The target is a xylose isomerase-like TIM barrel domain-containing protein from a Verrucomicrobiota bacterium.

Target sequence: MCTKIEDLGAMYYTLSDEQKEKIMFCIDTCHIFSAGYAINTTEGAQQFIDLFEEHIGWHKVICIHFNDSKTECGSQVDRHEHLGHGKIGPRGLRAFLSDLRCRGIPRIGELPPGEKEDRGNLAFLRSCSGAS

Starting minibinder: GVEEIKLPRKLPLDDDDDDDDISGVDANATVRRNGNGTLTVTVKAIFHIKNNGKDYEYHAIIEHEVGDDDLEDFIENKLPIILRHLLRRLRRRL

A model of the two together, with the target as the first chain:
Amino acid sequence: MCTKIEDLGAMYYTLSDEQKEKIMFCIDTCHIFSAGYAINTTEGAQQFIDLFEEHIGWHKVICIHFNDSKTECGSQVDRHEHLGHGKIGPRGLRAFLSDLRCRGIPRIGELPPGEKEDRGNLAFLRSCSGAS
Amino acid sequence: GVEEIKLPRKLPLDDDDDDDDISGVDANATVRRNGNGTLTVTVKAIFHIKNNGKDYEYHAIIEHEVGDDDLEDFIENKLPIILRHLLRRLRRRL
């Protein structure tokens, strides 16, 4: 079973202020989806962000890895797929990317080894931008 | 998923730390002005990693919207942290 955000939050709040200042979080959409957070819907994505904000604080997120998933929600298997072509899909990823709380956070797209062109993933990330 | 990253006081991107398992990182940044007046920074990073005699090439795209006053801080302070995190993440997958 993956660590729940509630449990992570409880542990985070036991830390000293000095320890909290030194800790930042990086979120991976494929990982949280495989852990059972149904971010493949707009409601599910917003619920995850609300949950993280409630227990830890969204300001503690330094980056977000936007990876689609080859496997189903809750599978516990973290296998990446090209953005918009996996089980999270274009709507779930776009809902996550478009939340105003995510605009101030660096967005990271990863590619499998040996990939020579990033056009598809880059185009998807830019299509989700609220700034153009 | 949710990964914990400690903010170091200094984050050099130089891989000359005497580790022969890492060949290098090529990163190119572009900056564009948005319609609302902010800037979008796009970084394409290519990691060249040697592991057990094999060469691996990984690509990552980092995109961030910043105000003018925050551009230097992102490039100088936050981006190195993100790149080091990516490198460690990719090495663990090997």

All structures and effects described here are computed predictions, and none has been checked by experiment.

The first design makes the mutation E65M in the starting binder, which serves as the baseline. E65, on the binder's fourth strand, forms a salt bridge with target R103. The modelled interaction gets weaker, and the mutation is dropped. M65 only grazes R103, so the likely cost is a charge pair lost with little packing in return.

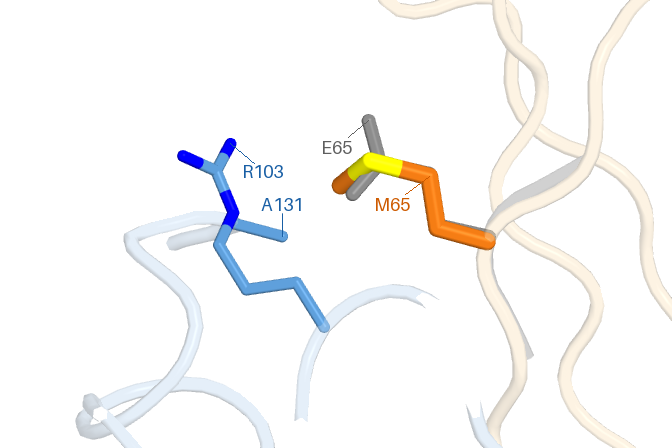
E65M near target R103 and A131, with the old side chain in gray, the new one in orange and target residues in blue. The close-ups each come from a single predicted structure, whose polar contacts are dashed; some don't hold up in repeat predictions, and the text doesn't count them.

On the same strand, binder I62 rests against target I108, and I62V shortens it by a methyl group. This is predicted to be neutral, so the baseline stays. Valine still reaches I108, which suggests that the extra methyl adds little.

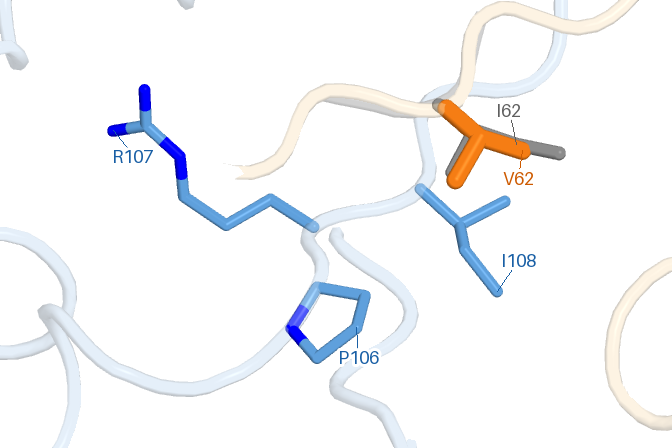
I62V with target P106, R107 and I108.

H64Y enlarges a fourth-strand side chain that lies against target G104, I105 and P106, where a helix runs into a loop. The mutation is predicted to be deleterious. Tyrosine touches the same residues, but binder E65 loses its salt bridge to target R103 and binder I81 leaves target I62. The larger ring may fit only by shifting other parts of the interface.

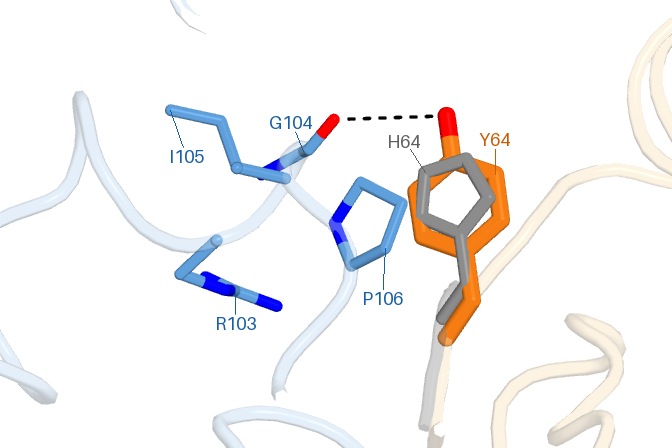
H64Y beside target R103, G104, I105 and P106.

H64T instead swaps the histidine on target G104, I105 and P106 for a small, branched residue. The modelled interaction weakens, and H64 stays. Threonine reaches only P106, and binder I81 again parts from target I62. With both a larger and a smaller residue doing worse, histidine's size and shape appear to suit this spot.

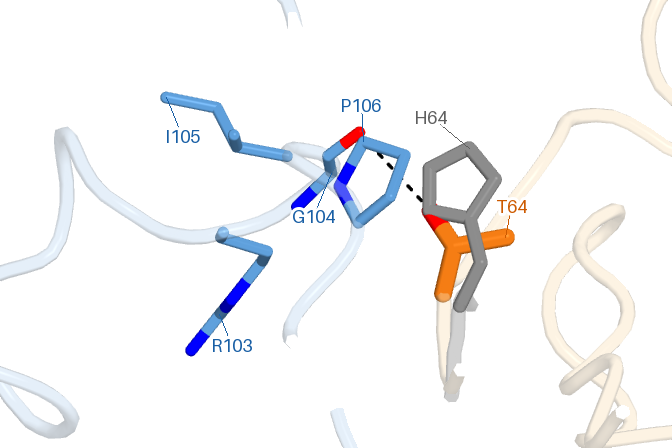
H64T beside target R103, G104, I105 and P106.

In the binder's helix, I82V trims a residue that packs against target C63, P106 and I108. The modelled interaction is essentially unchanged, and I82 is retained. Valine keeps C63 and I108 and trades P106 for target I62. Elsewhere, binder E57 gains a salt bridge to target K116, and binder E63 packs against target R126. The patch seems able to accommodate a slightly smaller hydrophobic residue.

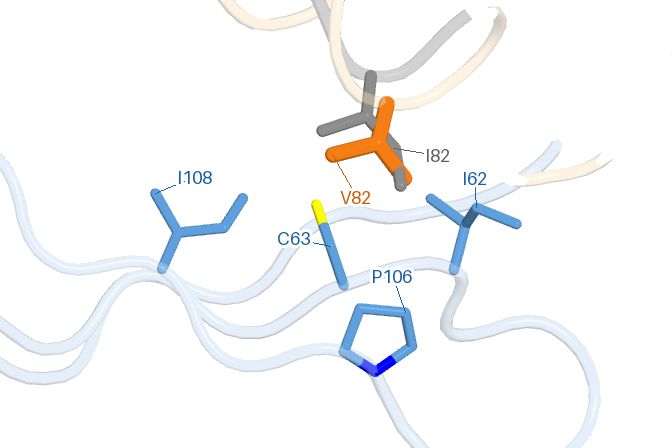
I82V among target I62, C63, P106 and I108.

Its neighbour I81 touches target I62, and I81W puts a bulky aromatic ring there. The design is predicted to be neutral and is not adopted. Tryptophan has the same partner, so there is probably room for the ring but little more for it to grip.

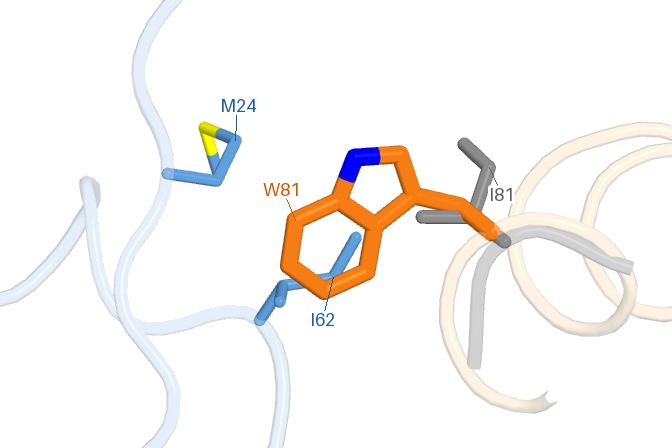
I81W with target M24 and I62.

E4K reverses a charge on the binder's first strand, where E4 has no lasting contact with the target. The modelled interaction gets stronger, and this design becomes the baseline. K4 makes no lasting contact either, so the contacts do not explain the gain. An effect on overall charge or on the binder's own fold is possible.

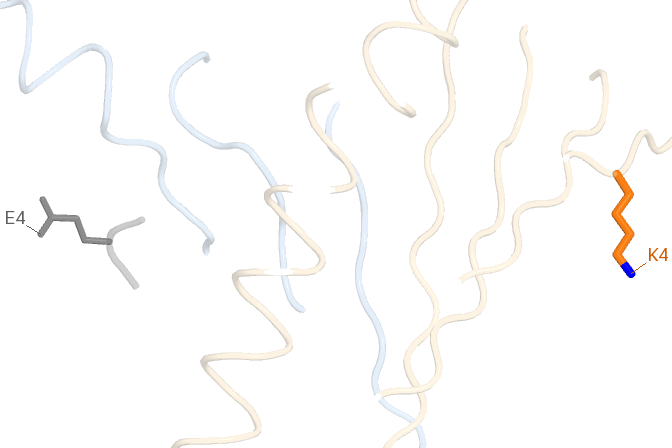
E4K, with the old binder superimposed on the new pose and no target residue near enough to draw.

R93H, made with K4 now in place, replaces a helix arginine that forms a salt bridge with target E110. The predicted effect is neutral, and the baseline keeps R93. Histidine has no persistent contact with the target, which suggests that this salt bridge near the binder's C-terminus is dispensable.

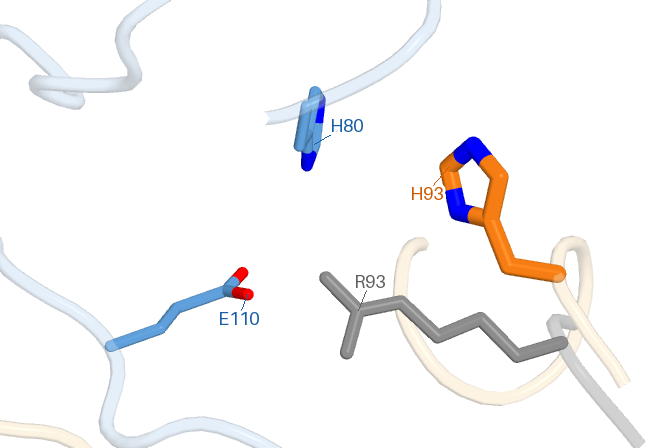
R93H with target H80 and E110.

F74, also on the binder's helix, lies against target P106, and F74H gives it a smaller, more polar ring. The change is predicted to be deleterious. H74 does not stay in contact with the target, and binder I82 loses target C63. New contacts, from binder E63 to target R107 and a hydrogen bond from binder H64 to the backbone of target G104, do not compensate. Aromatic rings pack well on proline, and losing that pairing is the likely cost.

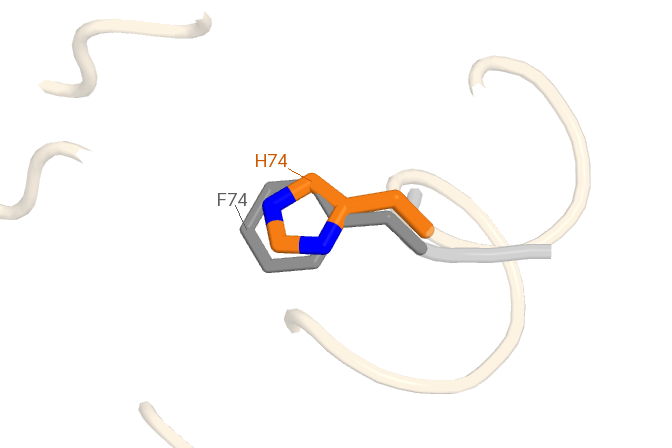
F74H, with the old binder superimposed on the new pose and no target residue near enough to draw.

Binder E63, on the fourth strand, makes a backbone hydrogen bond with target R107 and a salt bridge with target R126. E63G removes its side chain, and the modelled interaction gets weaker. The backbone bond survives, but the salt bridge goes and binder I62 loses target I108, although binder Y58 and I61 pick up target P113 and L125, respectively. Glycine offers the target helix around R126 nothing to touch, and its flexibility may also loosen the strand.

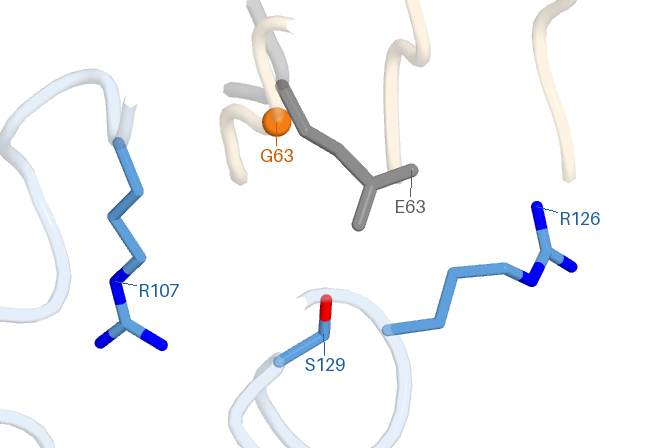
E63G with target R107, R126 and S129.

E63I exchanges the same glutamate, with its bonds to target R107 and R126, for a branched hydrophobic residue. It is predicted to be beneficial and joins E4K in the baseline. I63 keeps the backbone bond and packs against target L125 and R126. Binder H85 gains packing and a hydrogen bond with target H65, and binder Y58 meets target P113, while binder I62 loses target I108. Nonpolar contact with the leucine and the arginine's long stem appears to be worth more than the salt bridge, and isoleucine's preference for strands may help.

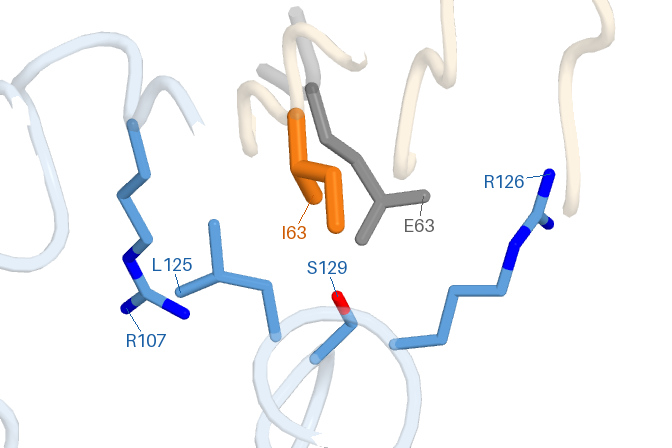
E63I with target R107, L125, R126 and S129.

G35R adds a long, positive side chain at a binder loop position that has no regular target contact. The modelled interaction stays about the same, so G35 remains. R35 finds no stable partner. Across the binder, H85 lets go of target H65, while R89 gains a hydrogen bond to that histidine and loses a salt bridge to target E110. The loop probably lies too far from the interface to matter much.

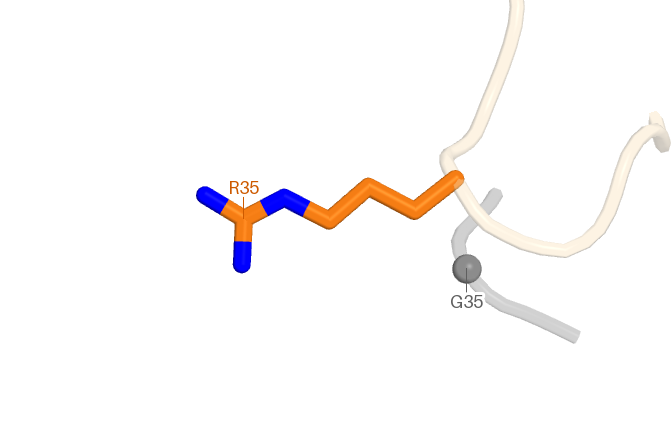
G35R, with no target residue close enough to show.

H85R alters the helix residue that packs against target C26 and H65 and hydrogen-bonds to the latter. The result is a weaker modelled interaction. Arginine retains only C26, and binder L86 loses target I108, although binder I62 regains it. A compact ring seems to fit here better than a long, charged chain, which may also be repelled by binder R89 one turn away.

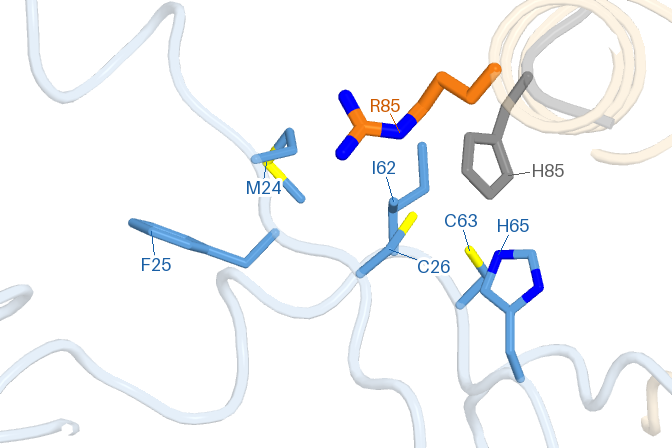
H85R among target M24, F25, C26, I62, C63 and H65.

Back on the fourth strand, H59R changes a residue that both pairs its backbone with target L111 and packs against it. This design is predicted to be neutral and is not carried forward. Arginine preserves both contacts. Binder I61 also reaches L111, while binder Y58 and H64 lose target P113 and G104, respectively. The position may depend more on its backbone than on a particular side chain.

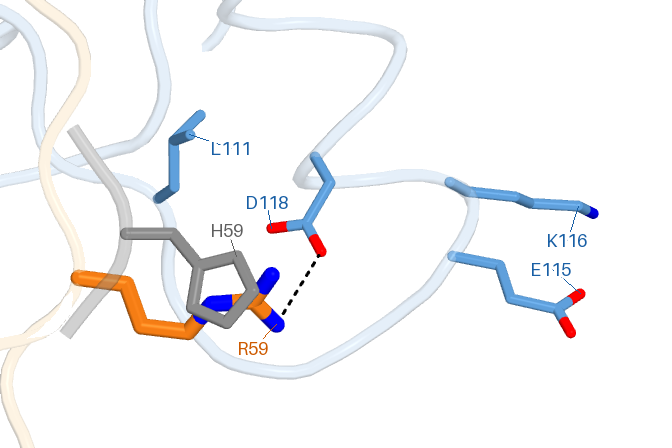
H59R with target L111, E115, K116 and D118.

I63N puts a polar residue of similar size in place of the isoleucine that lies on target L125 and R126 and pairs with the backbone of target R107. The mutation is predicted to be deleterious. Asparagine holds the backbone bond and touches target L122 and L125, but no longer R126. Binder T42 gains target L122, and binder L86 takes over from H85 in packing on target H65. Taken with glutamate and glycine, this suggests that position 63 does best with a hydrophobic, strand-favoring side chain.

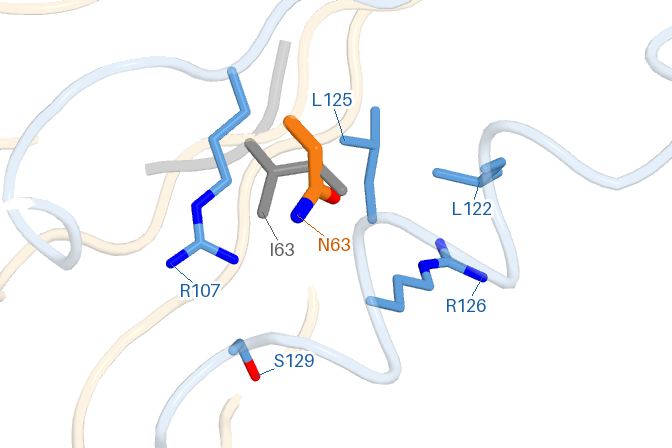
I63N with target R107, L122, L125, R126 and S129.

L86N introduces an amide where the binder's helix meets target I108. The modelled interaction gets weaker, and L86 stays. Asparagine still touches I108 and hydrogen-bonds to target H65, but binder H85 loses its hold on that histidine and binder Y58 leaves target P113. Binder K44 gains a salt bridge to target E117 and binder I62 returns to target I108, without making up the difference. A polar group is probably a poor partner for I108, and it may compete with H85.

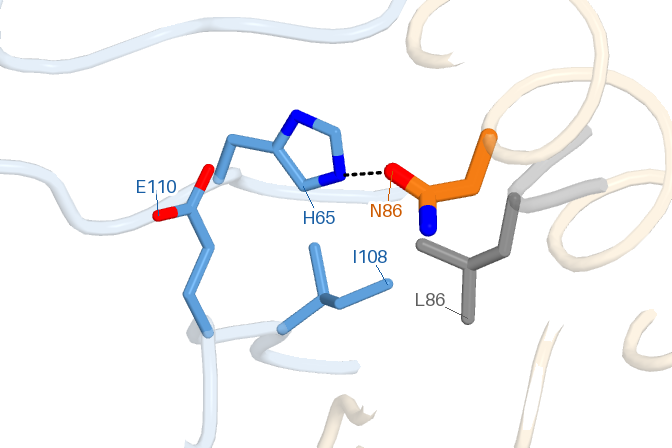
L86N with target H65, I108 and E110.

The best design overall carries E4K and E63I, and its modelled interaction is far stronger than that of the starting binder, with a confidently predicted interface.

Final sequence: GVEKIKLPRKLPLDDDDDDDDISGVDANATVRRNGNGTLTVTVKAIFHIKNNGKDYEYHAIIIHEVGDDDLEDFIENKLPIILRHLLRRLRRRL

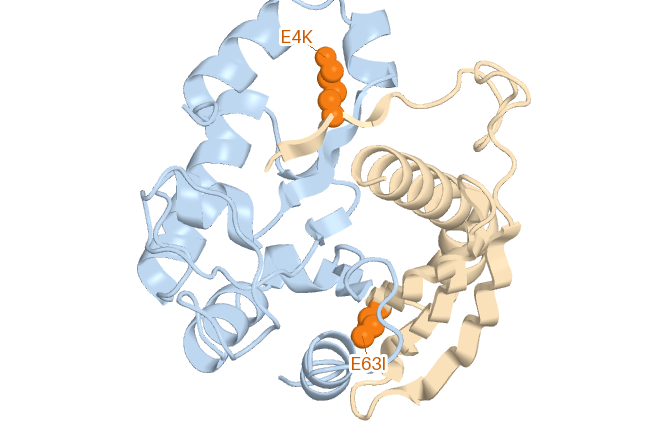
The final complex, with the target in pale blue, the binder in pale orange and the side chains changed by E4K and E63I as orange spheres.

The predictions favor a binder that pairs a strand with the target's backbone and lays a helix alongside it. Binder positions 57, 59, 61 and 63 make backbone hydrogen bonds to target G114, L111, G109 and R107, respectively. On that strand, hydrophobic I61 and I63 cover the target helix bearing L122, L125 and R126. Among the residues tried, the preferences are isoleucine at 63, histidine at 64 against target G104 to P106, and glutamate at 65, although its salt bridge to target R103 is not a feature of the final model.

On the binder's helix, the predictions favor a nonpolar aromatic ring at 74 for target P106, aliphatic residues at 82 and 86 for target I108, and histidine at 85 for target C26 and H65. Binder R89 pairs with target D28 and E110, but no design tests it. Away from the interface, lysine is preferred to glutamate at binder position 4, for reasons that remain unclear. The substitutions tried at 35, 59, 62, 81, 82 and 93 are tolerated without gain. The changes to avoid are more polar residues at the hydrophobic positions 63, 74 and 86, glycine at 63, a larger or smaller side chain at 64, methionine at 65 and arginine at 85.